# Shaping a nanobody against a NIPSNAP domain

The target is a NIPSNAP domain-containing protein from Ktedonobacterales, and the sequence used here may be just one domain of it.

Target sequence: MIITHIQYTVRAEYAAENQKYIRRILEDLRTLGRTDIGSSIFVKEDGKTFLHFLFCEHEEAEQTFFQLGSLQAWRTALVESSPEVPLTAPTRLSVVGSTAKLL

The binder is a nanobody, numbered sequentially along its chain rather than by an antibody scheme.

Starting nanobody: DVQLVESGGGLVQAGGSLRVSCAASGRTYILYVMGWFRQAPGKEREFVAAIITFDGRTYYADSVKGRFTISRDSAKNTVYLQMNSLKPEDTAVYYCAAGFYIPSARGFSEDDYDYWGQGTQVTVSS

Modelled complex:
Amino acid sequence: MIITHIQYTVRAEYAAENQKYIRRILEDLRTLGRTDIGSSIFVKEDGKTFLHFLFCEHEEAEQTFFQLGSLQAWRTALVESSPEVPLTAPTRLSVVGSTAKLL
Amino acid sequence: DVQLVESGGGLVQAGGSLRVSCAASGRTYILYVMGWFRQAPGKEREFVAAIITFDGRTYYADSVKGRFTISRDSAKNTVYLQMNSLKPEDTAVYYCAAGFYIPSARGFSEDDYDYWGQGTQVTVSS
């Protein structure tokens, strides 16, 4: 399993718009109907720091996710919004444990 | 997890042309931007050109505008830098660079790039 993490902080006035882009990505994932791709996205208490987690069984599933048009639209809009803390390359995580299925 | 390999450097006379290439391998689908930097002896590494992977937008340093062209073959994950009207001042090691994200349109800083090649030497004799 490949687990990918992204974190960034948007400007407060952009936070609602960022959530609209995120919902578009999640809708596309649901429509895709793949059981080998999962995503969970959170916002911190500040309302503007976002954490993205991507769960893929294979590199081909990860590639399919990164090729989504809605993901590219989110990335373009984020760049143009000049976030307070920009993101860098997605980081890989290792599982220490889980009491629930990740996918 | 992304590897970049440059090729095509060499010796050329002033006023001549040269094309350098950069082949990307690994997790290339995460890349947002690919580009070129150069470092002349005794100088800081400087931005040359960049291309946005998904829409093909290009950016150039003022010193190379009109002489250099960046292009991309998406099927091969390869970026090219066509260098025309070369000057002795263009003599440098040329580095391929790639990144997941660049803040705004500021892809001019080397700190915005996550992956780097080993460089290829370009020498322009007068």
């Amino acid at each position: 399993m490949i687990i990918t993490h992204i974190q960034y902080t948007v400007r407060a006035e952009y936070a609602a718009e960022n959530q609209k882009y995120i919902r578009r990505i999640l809708e596309d994932l649901r429509t895709l109907g793949r059981t080998d791709i999962g995503s969970s996205i959170f916002v911190k208490e500040d309302g503007k720091t976002f954490l993205h987690f991507l769960f893929c069984e294979h590199e081909e599933a990860e590639q399919t996710f990164f090729q989504l048009g809605s993901l590219q639209a989110w990335r373009t809009a984020l760049v143009e919004s000049s976030p307070e803390v920009p993101l860098t390359a997605p980081t890989r995580l290792s599982v220490v444990g889980s009491t629930a299925k990740l996918l | 997890d992304v590897q970049l390999v440059e090729s095509g450097g060499g010796l050329v006379q002033a006023g001549g042309s040269l094309r350098v290439s950069c082949a990307a391998s690994g997790r290339t689908y995460i890349l947002y931007v690919m580009g070129w930097f150069r470092q002349a002896p005794g100088k800081e590494r400087e931005f040359v050109a960049a291309i946005i992977t998904f829409d093909g937008r290009t950016y150039y340093a003022d010193s190379v505008k009109g002489r250099f062209t960046i292009s991309r073959d998406s099927a091969k994950n390869t970026v090219y830098l066509q260098m025309n009207s070369l000057k002795p001042e263009d003599t440098a090691v040329y580095y391929c660079a790639a990144g997941f994200y660049i803040p705004s349109a500021r892809g001019f800083s080397e700190d915005d790039y996550d992956y780097w090649g080993q460089g290829t030497q370009v020498t322009v004799s007068s």

The site on the target combines a helical surface (including E59, E62, Q63, F66, Q72, R75, T76, V79 and E80), a loop running from S82 to P90, and strand residues T4, I6 and R92. The nanobody initially meets it with CDR1 and CDR3. Every structure and binding outcome described here is computed, not measured. Each candidate is built from the best design so far, the working design, and compared with it.

## 1. P103I

Predicted binding is essentially unchanged by P103I in CDR3. The proline only grazes target V79, whereas isoleucine rests against target P86 and the neighbouring binder I102 settles onto V79. This extra nonpolar contact brings no clear benefit, so the starting sequence remains the working design.

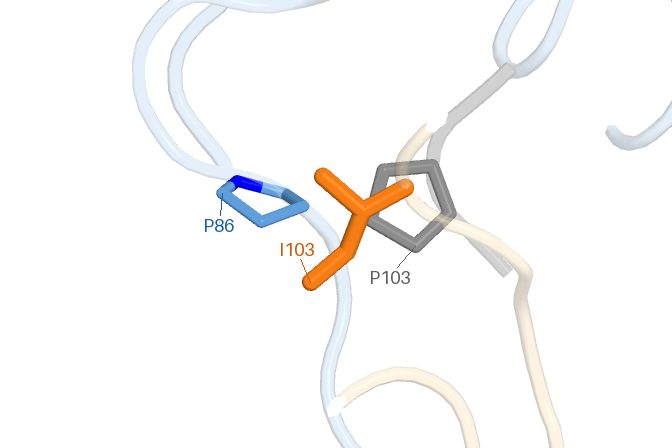
Close-up of P103I beside target P86, with the old side chain gray, the new one orange and target residues blue. Only one of the repeated predictions is pictured each time, with dashes for its possible hydrogen bonds; the text follows the consensus of the predictions, so the two can differ.

## 2. Y29F, F100I, Y101H and I102V

With Y29F in CDR1 and F100I, Y101H and I102V in CDR3, predicted binding is far weaker. In the working design, Y29 hydrogen-bonds to target E62, F100 sits among target I6, F66, R75 and L87 to P90, and Y101 covers target L78, V79 and the adjoining loop. The candidate cannot be placed reliably on the target. Losing a hydroxyl and so much hydrophobic surface together could explain that, but no single substitution can be blamed.

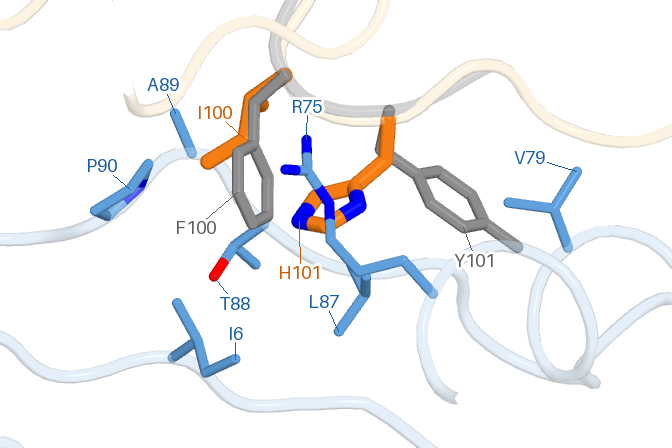
F100I and Y101H, shown with target I6, R75, V79 and L87 to P90.

## 3. Y32F and P103S

The calculation favors Y32F in CDR1 combined with P103S in CDR3. F32 lies against target R75 and V79 just as the tyrosine did, so the hydroxyl seems dispensable. S103 makes no lasting contact, but binder Y101 gains a hydrogen bond to the backbone of target V79, and binder I102 moves against that residue. Removing the proline may let CDR3 settle differently, though the two effects are not separated. Both substitutions enter the working design.

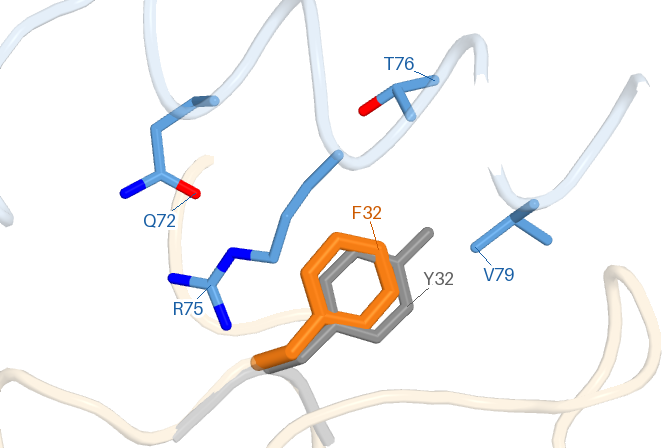
Y32F, shown with target Q72, R75, T76 and V79.

## 4. R27W and D114N

R27W in CDR1 with D114N in CDR3 is predicted to be damaging. R27 forms a salt bridge with target E62 and a hydrogen bond with T4, although it also lies near the like-charged target R92. Tryptophan spreads over this patch and hydrogen-bonds to E62, but gives up the salt bridge and the T4 bond. N114 still touches target A89, while binder Y101 loses its bond to the V79 backbone. The added surface apparently fails to repay the lost polar interactions, and the pair is dropped.

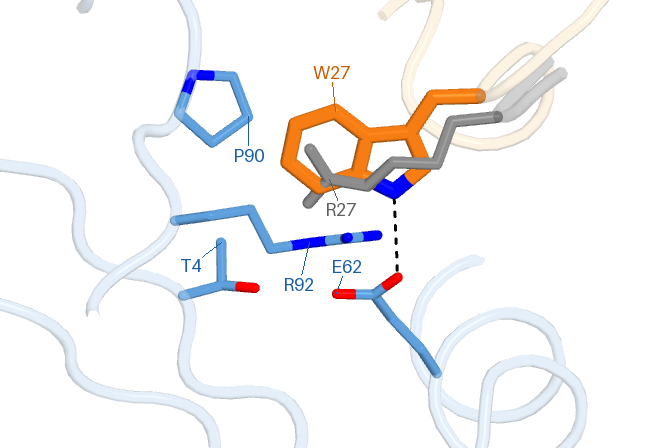
R27W, shown with target T4, E62, P90 and R92.

## 5. Y29R

Y29R alone makes the nanobody much less likely to bind, by the model. The CDR1 tyrosine hydrogen-bonds to target E62 and lays its ring against E62, Q63 and F66. Arginine might seem a natural partner for a glutamate, yet no dependable binding arrangement emerges. The likely lesson is that this spot needs the ring's shape, for which a positive charge is no replacement.

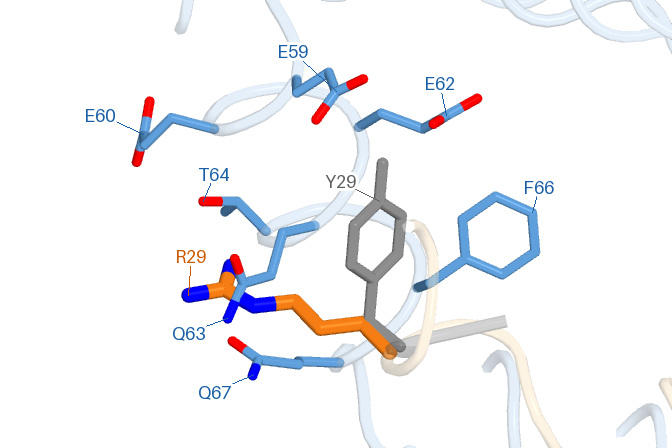
The Y29R variant laid onto the earlier design's pose, with target residues including E59, E62, Q63 and F66.

## 6. R57E and Y101E

The candidate carrying R57E in CDR2 and Y101E in CDR3 scores far below the working design in the prediction. Position 57 loses only a glancing contact with target T76. E101 gains a salt bridge to target R75 and still touches V79 and L87, but loses the tyrosine's contacts with L78 and P86 and its hydrogen bonds to the target backbone. A carboxylate may be costly on this largely nonpolar patch, though the charge reversal at 57 could also contribute.

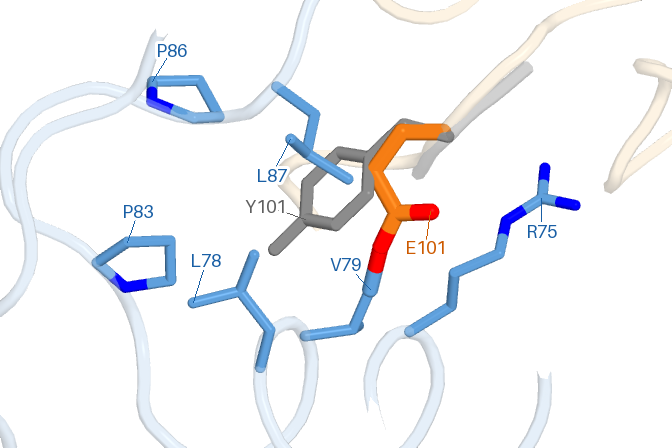
Y101E, shown with target R75, L78, V79, P83, P86 and L87.

## 7. R27Q and Y29Q

Predicted binding falls sharply with R27Q and Y29Q. Both original CDR1 residues engage target E62, one by a salt bridge and the other by a hydrogen bond, and without them the model finds no trustworthy placement. Glutamine can form hydrogen bonds but has neither the charge nor the ring, which probably leaves this end of the interface poorly anchored.

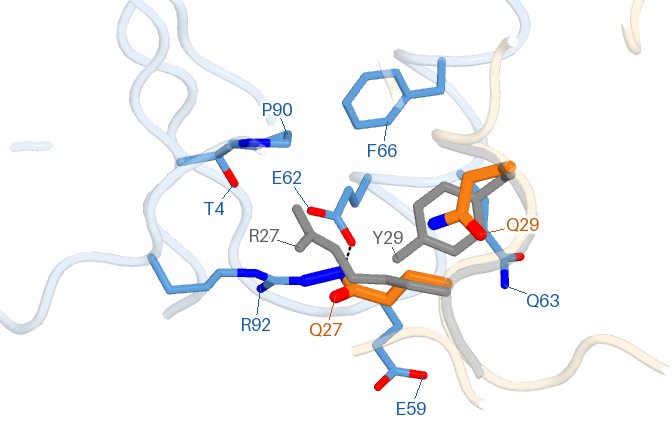
Y29Q and R27Q, shown with target residues including T4, E62, Q63, F66 and R92.

## 8. F100I and D114E

F100I with D114E, both in CDR3, is disfavored by the calculation. Isoleucine keeps contact with target A89 and P90 but no longer reaches I6, F66, R75 or L87, and the backbone hydrogen bond to R75 disappears. Binder Y101 also loses its bonds to the backbone of target L78 and V79. Since E114 touches A89 as before, the short, branched side chain at 100 is the likelier cause.

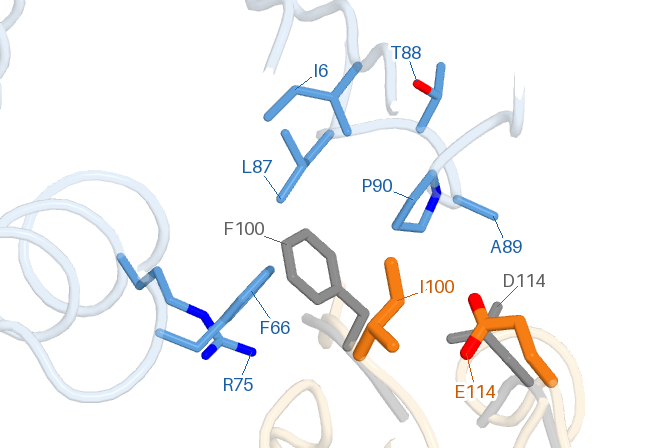
F100I and D114E, shown with target I6, F66, R75 and L87 to P90.

## 9. R27K and F100D

R27K in CDR1 and F100D in CDR3 are together predicted to be severely damaging. The resulting complex is too uncertain for its contacts to be read. Lysine preserves the positive charge near target E62, whereas aspartate would put a small charged group where a ring lay among target I6, F66 and L87. Chemistry points to F100D, although the pair does not isolate it.

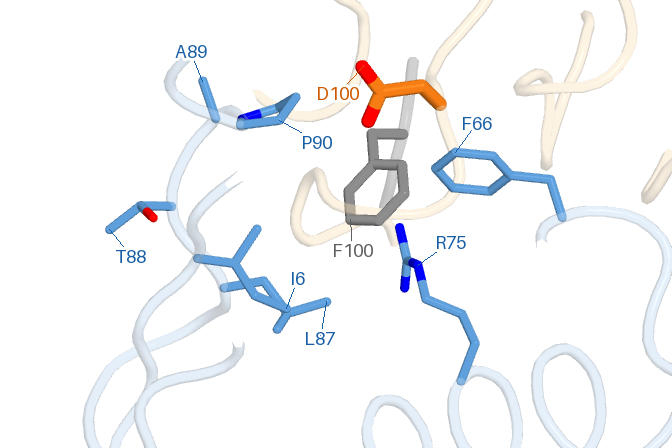
F100D, shown with target I6, F66, R75 and L87 to P90.

## 10. I30L, L31T, R57S and F100L

Predicted binding is much weaker with I30L and L31T in CDR1, R57S in CDR2 and F100L in CDR3. L30 stays against target F66 but loses the backbone hydrogen bond to R75, and positions 31 and 57 give up marginal contacts. L100 merely brushes target A89 and P90, while binder Y101 again loses its bonds to the target backbone. As with isoleucine, hydrophobicity alone seems insufficient at 100, although the other substitutions may share the blame.

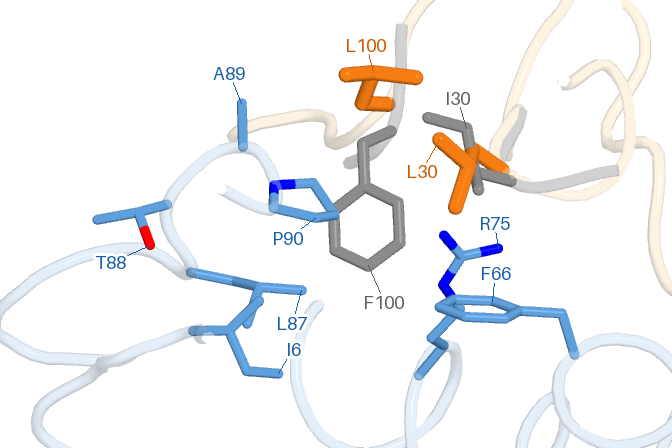
F100L and I30L, shown with target I6, F66, R75 and L87 to P90.

## 11. A105F

A105F in CDR3 is predicted to be advantageous. Alanine scarcely reaches target V79, but phenylalanine extends across T76, V79 and E80 on the helical surface. The ring presumably buries surface that the methyl group left uncovered. Made alone, this substitution can take the credit, and it joins the working design.

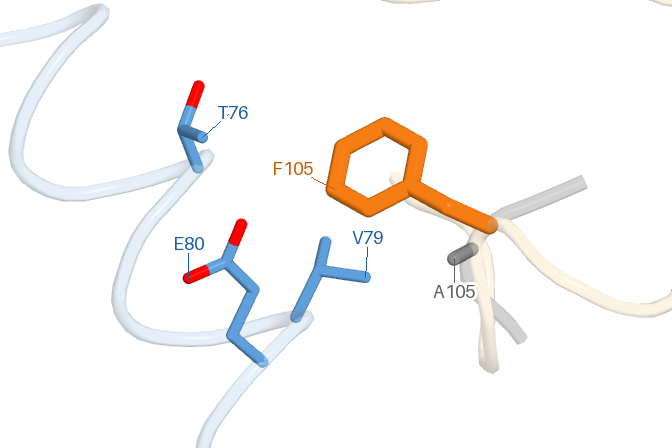
A105F, shown with target T76, V79 and E80.

## 12. T28A, F54S, Y101G and Y113F

With T28A in CDR1, F54S in CDR2, and Y101G and Y113F in CDR3, predicted binding is stronger. Positions 28 and 113 have no persistent target contact before or after, and S54 touches target Q72 as phenylalanine did. G101 abandons nearly all of the tyrosine's interactions, retaining only a faint contact with target L87.

Elsewhere, binder F32 gains target T76, F100 gains T88, and D114 hydrogen-bonds to the A89 backbone. Glycine may let CDR3 seat itself better, but that is an inference from a combined change. Y101 is evidently not essential in this setting, and all four substitutions are carried forward.

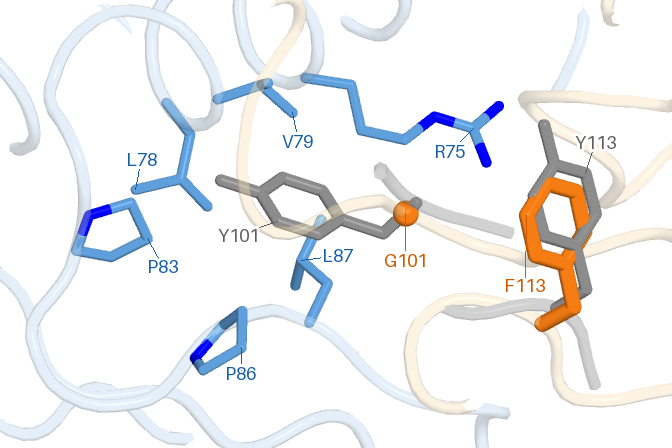
Y101G and Y113F, shown with target R75, L78, V79, P83, P86 and L87.

## 13. I102L and E110A

I102L with E110A, both in CDR3, makes the nanobody more likely to bind, by the model. Leucine rests on target V79 as isoleucine did, and position 110 stays clear of the target either way. The new contact is between binder D114 and target T88, which does little to explain the gain. The pair is adopted into the working design.

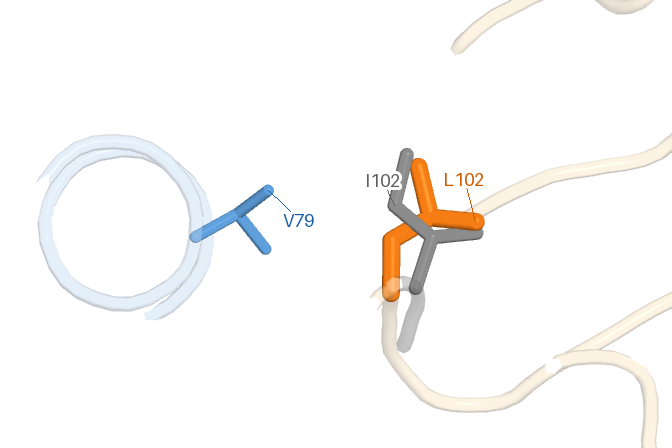
I102L beside target V79.

## 14. R57S and S109I

R57S in CDR2 and S109I in CDR3 are predicted to be tolerated, with no clear gain or loss. By now R57 forms a salt bridge with target E80, which serine gives up, while neither residue at 109 holds a target contact. The bridge therefore appears to contribute little, perhaps because water competes for it. The working design stays as it is.

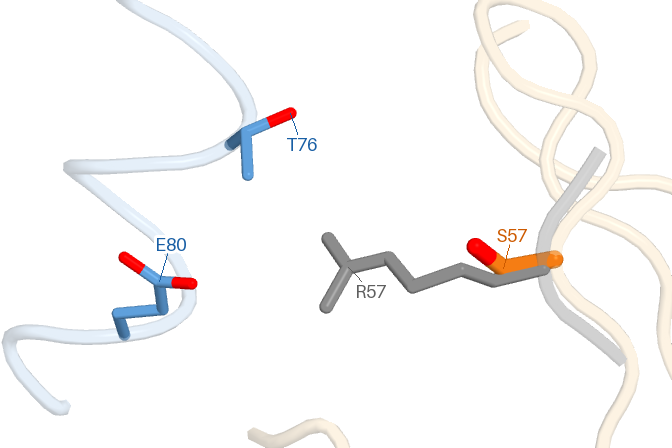
R57S, shown with target T76 and E80.

## 15. F100W

The calculation disfavors F100W in CDR3. Tryptophan keeps the phenylalanine's contacts, adds target W74 and A89, and hydrogen-bonds to the T88 backbone. However, binder R27 loses its bond to target T4, and binder D114 loses contact with T88. The larger ring may nudge the rest of the nanobody out of position, so a richer local interface need not improve the whole. Phenylalanine is retained.

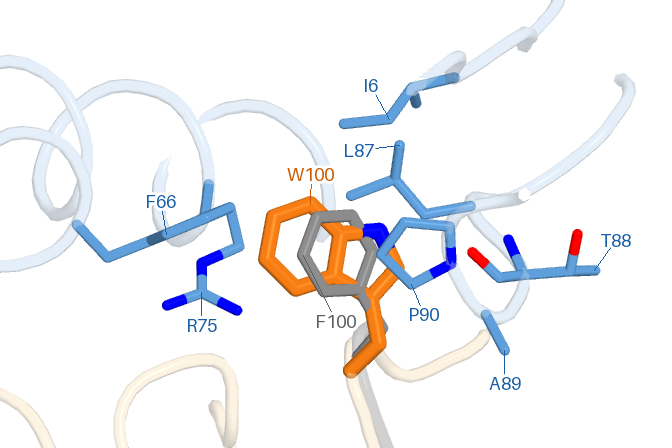
F100W, shown with target I6, F66, R75 and L87 to P90.

## 16. L31D, F32I, F100H and S104T

L31D and F32I in CDR1, with F100H and S104T in CDR3, weaken predicted binding drastically. No convincing complex is obtained. L31 and S104 were peripheral, but F32 covered target R75, T76 and V79, and F100 lay between target F66 and the loop. Removing one ring and making the other smaller and more polar plausibly undermines the hydrophobic centre of the interface, though the individual effects are unknown.

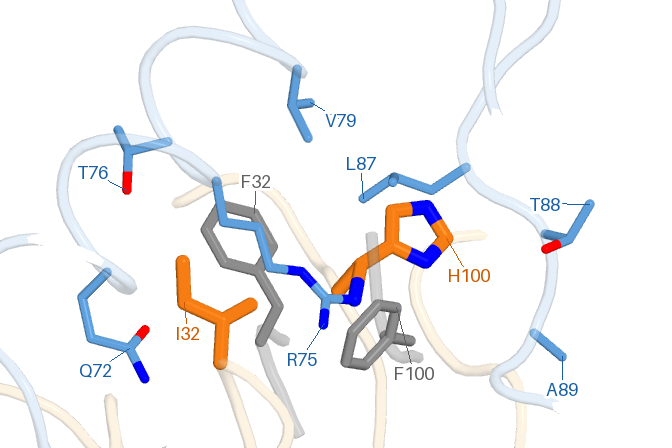
F100H and F32I, shown with target Q72, R75, T76, V79 and L87 to A89.

## 17. Y29R and S104M

Y29R in CDR1 with S104M in CDR3 scores well below the working design, a large predicted loss. Y29 now hydrogen-bonds to both target E59 and E62. Arginine pairs with neither, lying against Q63 and Q67 and leaving F66, while binder R27 loses its bond to target T4. M104 only skims target V79, as serine did. Given the earlier result for Y29R alone, the lost tyrosine is the probable cause.

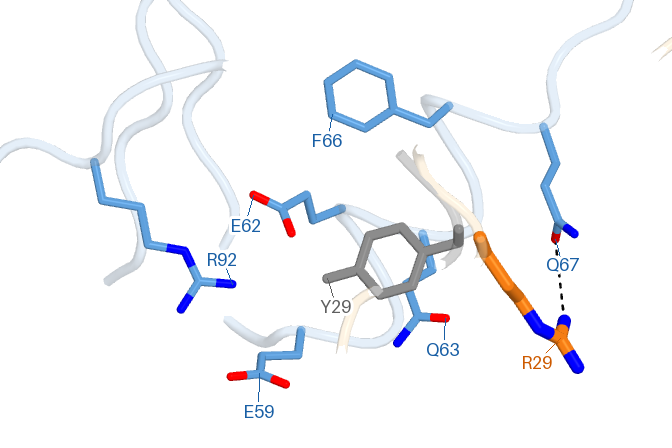
Y29R, shown with target E59, E62, Q63, F66, Q67 and R92.

## 18. S54N

S54N in CDR2 leaves predicted binding about the same. Asparagine maintains contact with target Q72 and adds hydrogen bonds to its backbone and to T76. These may simply replace bonds to water, yielding little net benefit, and serine stays.

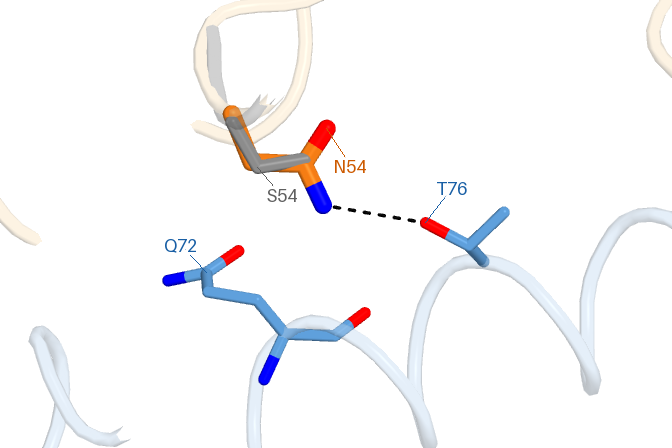
S54N, shown with target Q72 and T76.

## The resulting design

The best design is candidate 13, which carries T28A, Y32F, F54S, Y101G, I102L, P103S, A105F, E110A and Y113F. Its predicted binding is far stronger than that of the starting nanobody, and its interface is modelled with confidence.

Final nanobody: DVQLVESGGGLVQAGGSLRVSCAASGRAYILFVMGWFRQAPGKEREFVAAIITSDGRTYYADSVKGRFTISRDSAKNTVYLQMNSLKPEDTAVYYCAAGFGLSSFRGFSADDFDYWGQGTQVTVSS

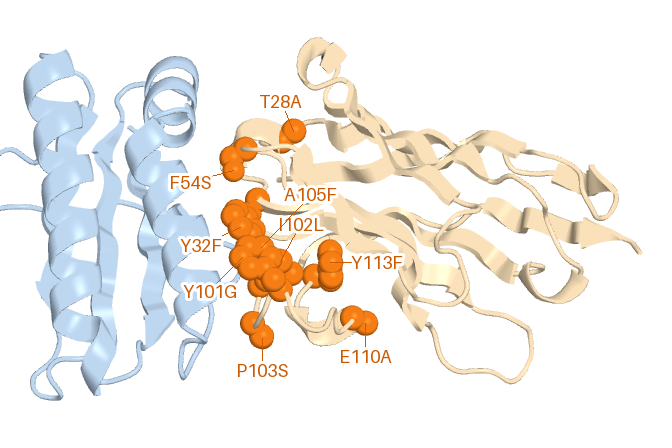
The whole final complex, with the target pale blue, the binder pale orange and side chains that differ from the start as orange spheres.

## What this target wants

The predictions favor aromatic side chains of the right size at a few binder positions. Phenylalanine at 100 fits among target I6, F66, R75 and the L87 to P90 loop. Tryptophan there is disfavored, as is every candidate with an aliphatic, polar or charged replacement, although those all carry other substitutions. Tyrosine at 29 supplies a ring for target F66 and hydrogen bonds for E59 and E62. Beside it, arginine at 27 pairs with E62, and I30 rests against F66.

Around target T76 and V79, the model favors nonpolar cover from binder F32, L102 and especially F105, the one gain traced to a single substitution. At the target loop, binder D114 touches T88 and bonds to the A89 backbone. Position 101 can be as small as glycine, while the bonds available at 54 and 57 appear optional.

The calculations argue against trading the rings at 29 and 100 for charges, and against assuming that an extra hydrogen bond or a larger side chain will help when it displaces interactions elsewhere.